A protein surface that mixes charged and oily side chains sets a binder a double problem: it must cover the nonpolar patches while finding partners for the polar groups it takes out of water. The target here, the DNA starvation/stationary phase protection protein of a Gracilibacteria bacterium, presents such a surface, largely helical and rich in carboxylates. All the structures and binding effects described below come from computation, and none from laboratory measurement.

The target sequence: MMNEETKNLSTSALNHLLAAFTVTAQNARFCHWNVVGPVFEDNHEMFEDLYTFLAESIDEIAERVRALQEFPMSKLADYLTETSLQEYSLPMTAPQMQGAVLKDLEHISDEMHTFIKNTEDDHVTQDLIIGLKKEIEKKAWMFRAMLGK

The starting design, a 93-residue minibinder: SEPTLKSVQAEFLRSARQLFTAIKEAGLPSKEARALNRAVNPLAIDVDRALRSAEARGASGEEIQRLLDDIRRKVRILQDAIARAAAENRRRQ

Co-folded model of the target and the binder:
Amino acid sequence: MMNEETKNLSTSALNHLLAAFTVTAQNARFCHWNVVGPVFEDNHEMFEDLYTFLAESIDEIAERVRALQEFPMSKLADYLTETSLQEYSLPMTAPQMQGAVLKDLEHISDEMHTFIKNTEDDHVTQDLIIGLKKEIEKKAWMFRAMLGK
Amino acid sequence: SEPTLKSVQAEFLRSARQLFTAIKEAGLPSKEARALNRAVNPLAIDVDRALRSAEARGASGEEIQRLLDDIRRKVRILQDAIARAAAENRRRQ
């Protein structure tokens, strides 16, 4: 049985990521719906690929919180308060959308570094966060490449 | 006797666990508990960034001690906020 202090720390990290992933998924949907210009098809698909990945990851994170016998943060208003990530608004060009998503993925990856350290005593949660960070960095690389970076 | 970046990180991690536990044990209404919990993660992220920056710079023992003092002060601010919330909650009951 995991001690209470370790469980509290894991649950807090997971809820933070749940909020960040949820806001990012909706921002990716925003970009998917609104992107225009000469690279429309590639951007349209890449934003969809991102929010699809995030939706699956959101379920994994929330279910890990439930496996710890805690209840995941579940209200949209609480997500917006928890994460420092901001919702997007028009006008935005395709490069601005790509850049905003890249910046947010890099921000999330940086926070995950902290949470990997902080979950060192909960190997299952730590392993989940490590795996998700790997995928977040892969997505960030794809957006960075689209921007020519 | 002098702190290392590793010992500072370990001390912070223990403090973070204790902060979350103190919030849970305070028995606060869920809105108040969530507000206090939300303050711990930004602190943890800031501390980790400061430790990484100090490591990259090859921080001196004096710089590491100043970092430790700063972290302790920030942890104390949250400890005091939790204690105030707990005391206020007891008065309401």

The binder meets the target with its first two helices. Each mutant is compared with the parent sequence, the best design up to that point.

The mutation R17I replaces an arginine in the binder's first helix that lies against the target's Glu5 and Leu9 and forms a salt bridge with Asp121. It is predicted to be strongly unfavorable for binding. No reliable complex emerges for the mutant. Isoleucine is short, branched and uncharged, so loss of the link to Asp121 is a likely cause.

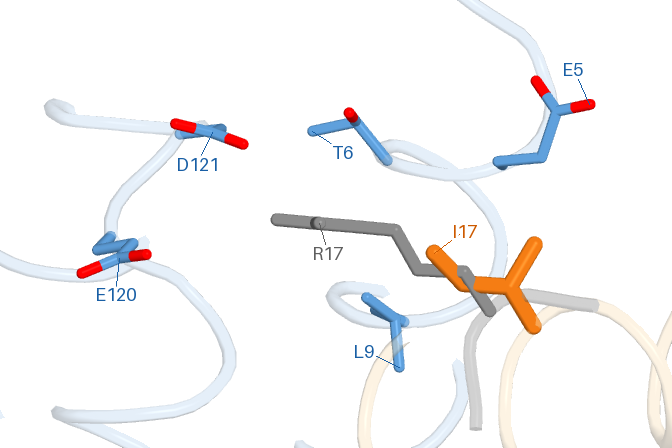
R17I near the target's Glu5, Leu9 and Asp121, with the old side chain gray, the new one orange and target residues blue. In every panel, a dashed line is a polar contact in that particular model; only those that persist from model to model count as bonds in the text.

In the second helix, I45R alters an isoleucine that rests on the target's Glu111 and Thr114. Predicted binding falls far below that of the parent sequence, and the mutant has no dependable docked position. Although a glutamate is nearby, the space probably suits a compact hydrocarbon better than a long side chain whose charged tip needs solvation.

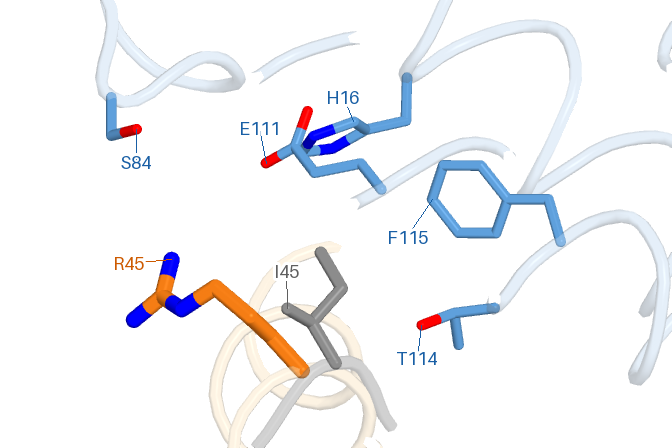
I45R, overlaid on the earlier design's pose, with the target's Glu111, Thr114 and Phe115.

K24R exchanges one base for another. The binder's Lys24 lies along the target's Glu4, pairs with the charges of Glu4 and Glu70, hydrogen-bonds to Asn8 and sits near the like charge of Lys7. The mutant's modelled binding parallels that of the parent sequence, which is retained. Arginine keeps only the packing against Glu4, suggesting that the lysine's polar contacts are worth little on balance, perhaps because Lys7 offsets them.

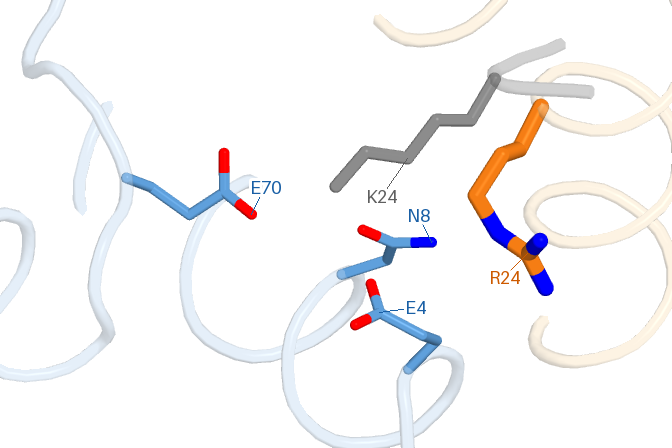
K24R with the target's Glu4, Asn8 and Glu70.

D48Q changes a second-helix aspartate that hydrogen-bonds to the target's His113 and Thr114, leans on Thr114 and Lys117, and forms a salt bridge with that lysine. The computed verdict is much worse, with no credible arrangement of the two proteins. Glutamine can still make hydrogen bonds, but it is neutral and one carbon longer, and either difference could upset a closely fitted network.

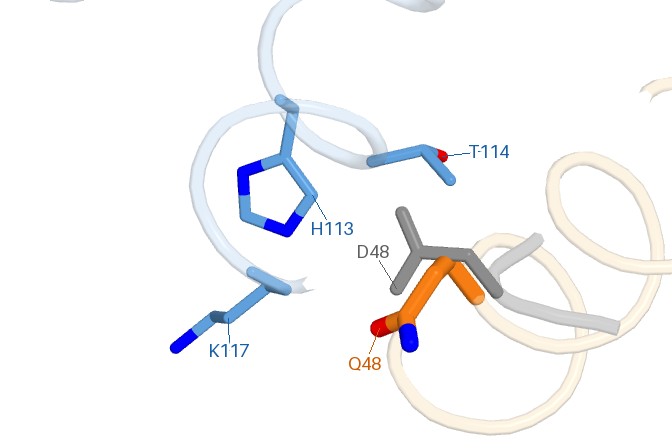
D48Q with the target's His113, Thr114 and Lys117.

R17K returns to the binder arginine that spans the target's Glu5 and Leu9 to reach Asp121. Swap in lysine and the design is predicted to be a stronger binder, so this mutant becomes the parent sequence. Lysine preserves the packing and the salt bridge, while the binder's Arg34 now also rests against the target's Asp78. The slimmer cation may let the helices settle more comfortably, though such similar contacts do not really explain the gain.

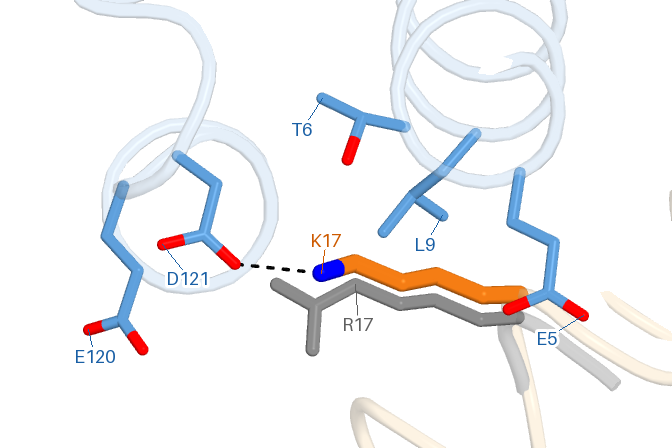
R17K with the target's Glu5, Leu9 and Asp121.

E25R reverses the charge of a first-helix glutamate that makes no lasting contact with the target. With it in place, the binder is expected to bind about as well as before, and the mutation is not kept. Arg25 forms a salt bridge with the target's Glu4, but the binder's Lys24 loses its own bridge to that residue. One partner appears simply to displace the other.

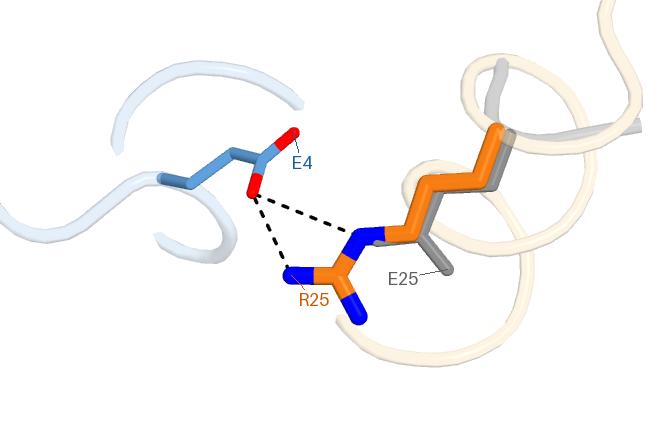
E25R with the target's Glu4.

Q9Y puts an aromatic ring in place of a first-helix glutamine that touches the target's Lys117. It is neutral for predicted binding, and Gln9 stays. Tyrosine keeps that contact and hydrogen-bonds to Asn118. Farther along the helix, however, the binder's Thr21 lets go of the target's Glu5 and Asn8, and Lys24 loses Glu70, so gains and losses may cancel.

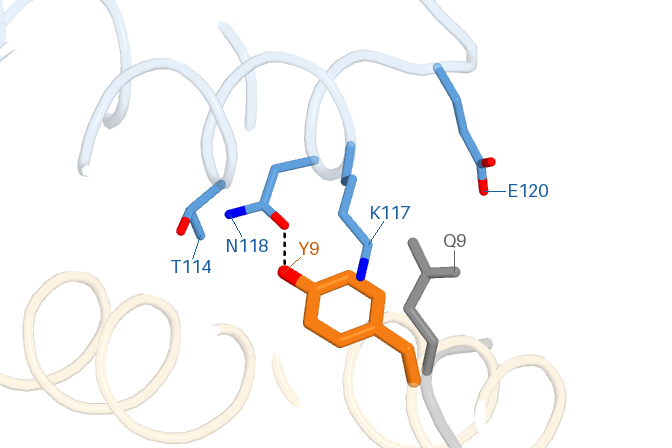
Q9Y with the target's Lys117 and Asn118.

R34I removes a second-helix arginine that packs against the target's Asp78 and pairs with its charge. Computed binding is level with the parent sequence, which stands. Isoleucine still touches Asp78 and also meets Met73. Either this nonpolar contact makes up for the salt bridge, or the bridge contributes little, as is common for ion pairs exposed to water.

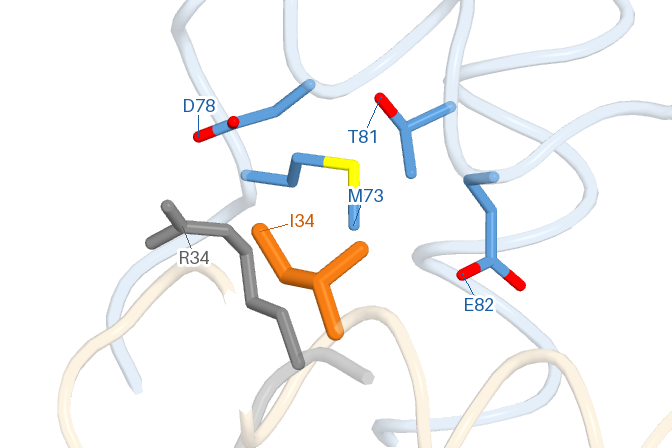
R34I with the target's Met73 and Asp78.

One turn on, R38L replaces a binder arginine lying over the target's Thr81 and Glu82. The mutant underperforms the parent sequence in predicted binding. Leucine covers the same residues, but the binder's Asn41 loses touch with the target's Phe115. That shift may account for the decline, as may the removal of a positive charge beside Glu82.

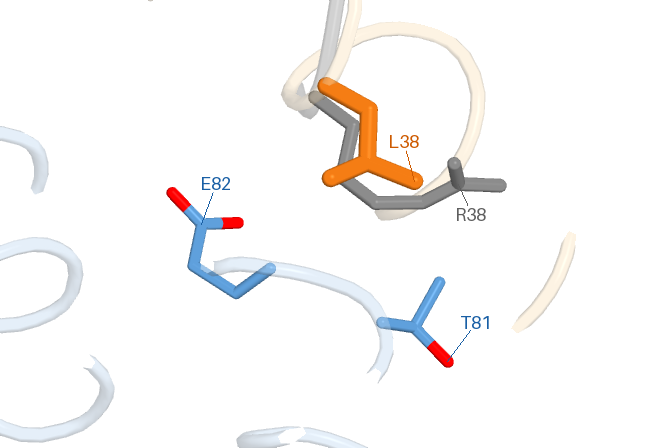
R38L with the target's Thr81 and Glu82.

L13M alters a first-helix leucine that nestles against the target's Leu9, Asn118 and Glu120. The prediction here is for worse binding. Methionine retains Asn118 and reaches Lys117, but gives up Leu9 and Glu120. Both side chains are hydrophobic, so shape is the probable distinction, with the branched leucine filling this spot better than a flexible, linear chain.

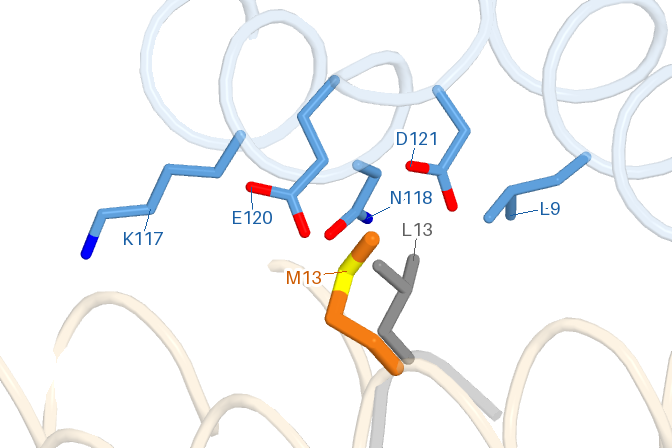
L13M with the target's Leu9, Lys117, Asn118 and Glu120.

N41Y enlarges a second-helix asparagine that hydrogen-bonds to the target's Ser12 and Glu82 and sits against Phe115. With tyrosine here, the design ends up a far weaker binder in the prediction, and no trustworthy complex is obtained. The small amide lies between several parts of the target, where there is probably no room for a phenol ring.

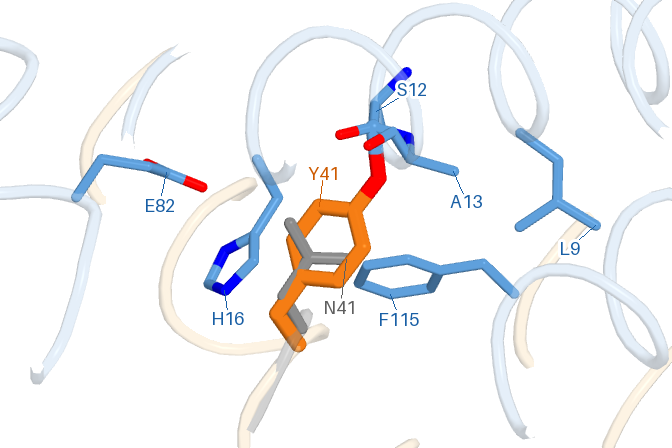
N41Y with the target's Ser12, Glu82 and Phe115.

A16K concerns a first-helix alanine that only grazes the target's Leu9. Carrying this mutation, the binder is expected to bind much more poorly, and the model finds no convincing way to seat it. Sparse contact need not mean spare room: lysine would plausibly crowd the interface and force a charge against a hydrophobic side chain.

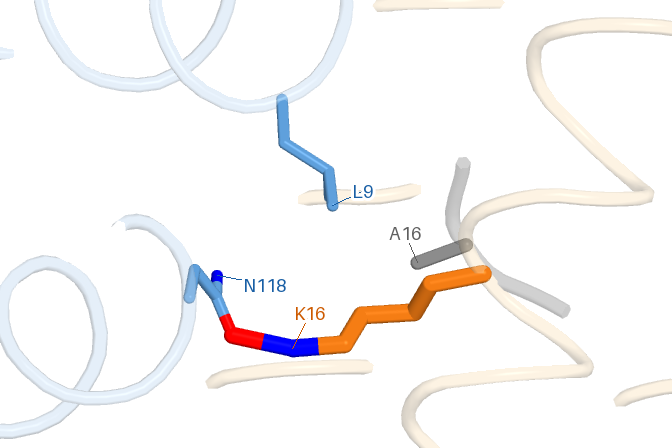
A16K with the target's Leu9 and Asn118.

F20Y adds a hydroxyl to the binder phenylalanine that covers the target's Asn8, Leu9 and Ser12. The mutation is computed to be neutral for binding and is not carried forward. The ring keeps its packing and gains a hydrogen bond to Ser12, while the binder's Asn41 loses contact with the target's Phe115. The new bond may do little more than repay the cost of taking the hydroxyl out of water.

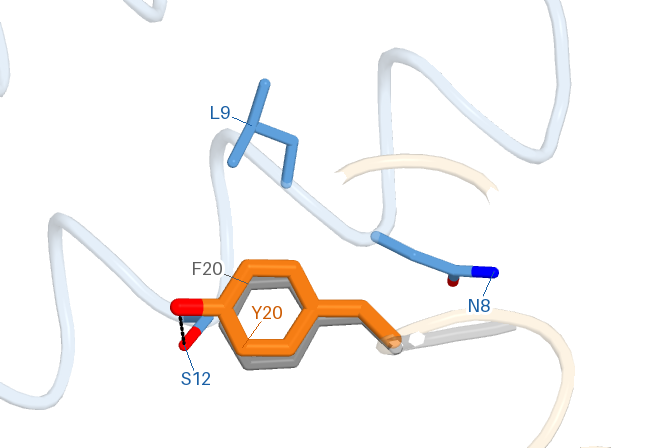
F20Y with the target's Asn8, Leu9 and Ser12.

P42L replaces a second-helix proline that has no persistent contact with the target. Predicted binding rises far above that of the parent sequence, and this mutant takes its place. Leu42 itself merely brushes the target's His16, but its neighbors rearrange. Arg38 trades packing on the target's Thr81 for hydrogen bonds to the backbone of Thr81 and Glu82, and Asn41 settles against Ser12 while releasing Glu82. Proline lacks the amide hydrogen that a regular helix needs, so the benefit probably comes from a better-formed helix presenting these side chains.

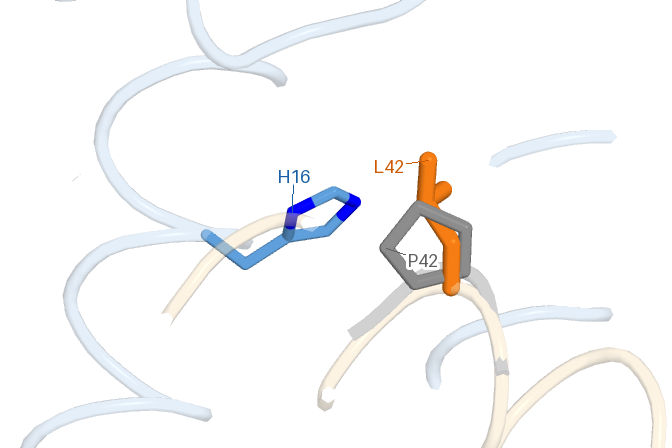
P42L with the target's His16.

K17N shortens and neutralizes the binder lysine that crosses the target's Glu5 and Leu9 and pairs with Asp121. The mutant's modelled binding falls well short of the new parent sequence. Asparagine still touches Glu5 and Leu9, but the salt bridge is gone. The binder's Gln9 also loses the target's Lys117 and Asn118, and Leu13 loses Glu120, as though the ion pair had been holding that stretch of helix down.

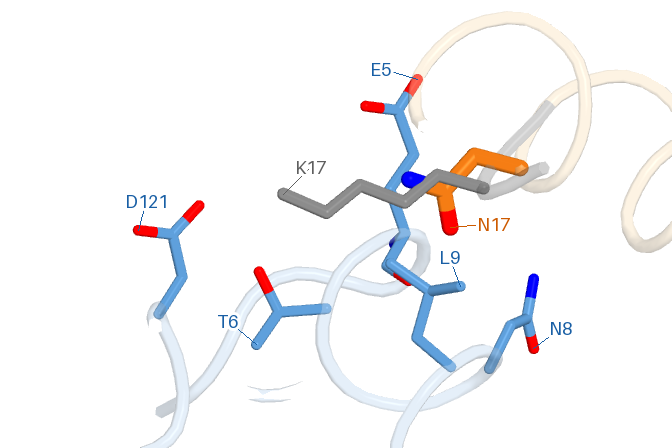
K17N with the target's Glu5, Leu9 and Asp121.

F20D substitutes a carboxylate for the binder ring lying on the target's Asn8, Leu9 and Ser12. The predicted result is much worse binding. Aspartate makes no sustained contact, the binder's Gln9 leaves the target's Lys117, and Lys24 moves away from Lys7. Since phenylalanine and tyrosine both serve here, the likely requirement is a broad ring that shields Leu9 from water.

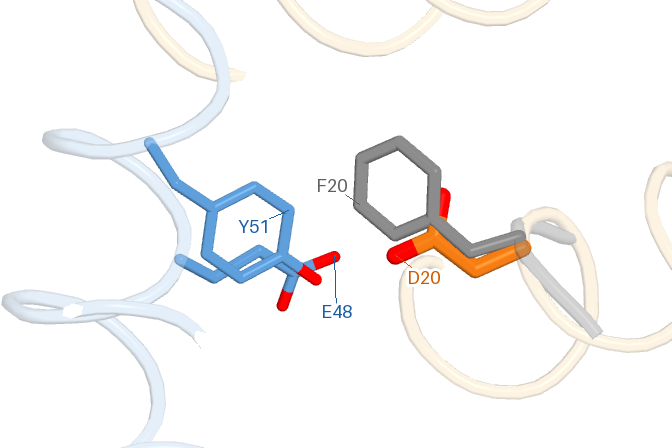
F20D, with the earlier binder overlaid on the mutant's pose and the target's Glu48 and Tyr51 drawn.

K17L offers a purely nonpolar side chain where the binder's lysine contacts the target's Glu5, Leu9 and Asp121. This exchange yields a far weaker predicted binder. Leucine keeps the packing on Glu5 and Leu9 but cannot pair with Asp121, and hydrogen bonds vanish between the binder's Gln9 and the target's Asn118, and between the binder's Asp48 and the backbone of Thr114. Isoleucine, asparagine and leucine all fare badly where arginine and lysine serve, which points to a need for positive charge with enough reach.

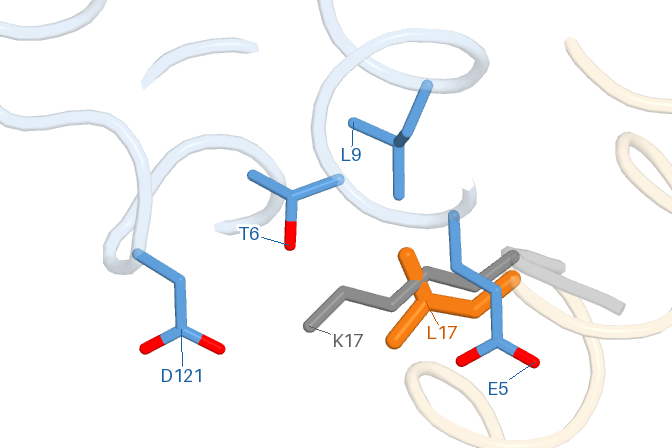
K17L with the target's Glu5, Leu9 and Asp121.

The best design is therefore the R17K/P42L mutant, which has a confidently modelled interface and is predicted to bind far better than the starting design.

Its sequence: SEPTLKSVQAEFLRSAKQLFTAIKEAGLPSKEARALNRAVNLLAIDVDRALRSAEARGASGEEIQRLLDDIRRKVRILQDAIARAAAENRRRQ

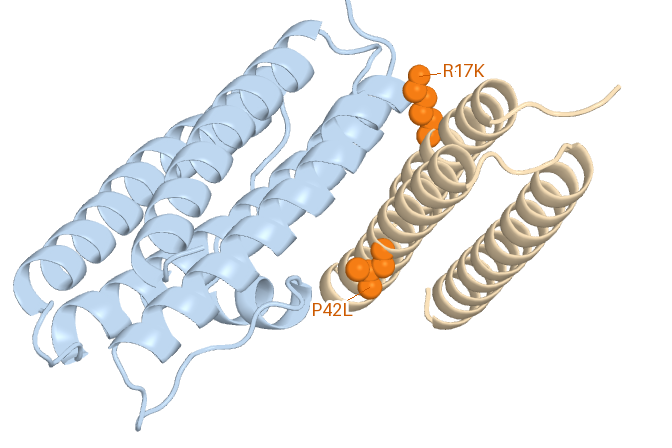
The final complex, with the target pale blue, the binder pale orange and the side chains changed by R17K/P42L as orange spheres.

On the binder's first helix, the predictions favor a long cation at position 17, preferably lysine, to meet the target's Asp121. Around it they favor leucine at 13, a small residue at 16 and an aromatic ring at 20, all near the target's Leu9. On the second helix they favor arginine at 38 by the target's Glu82, a small amide at 41 between Ser12 and Phe115, a compact hydrophobe at 45 over Thr114, and aspartate at 48 to engage His113, Thr114 and Lys117. Position 42 does better with helix-forming leucine than with proline. The binder's Arg49 and Arg52 pair with the target's Asp110, but their importance is untested.

Binder positions 9, 24, 25 and 34 tolerate the substitutions tried, and a new hydrogen bond or salt bridge does not by itself raise predicted affinity. The changes to avoid are those that neutralize positions 17 or 48, add bulk at 41, or introduce charge at 16, 20 or 45, where the target appears to want a close, nonpolar fit.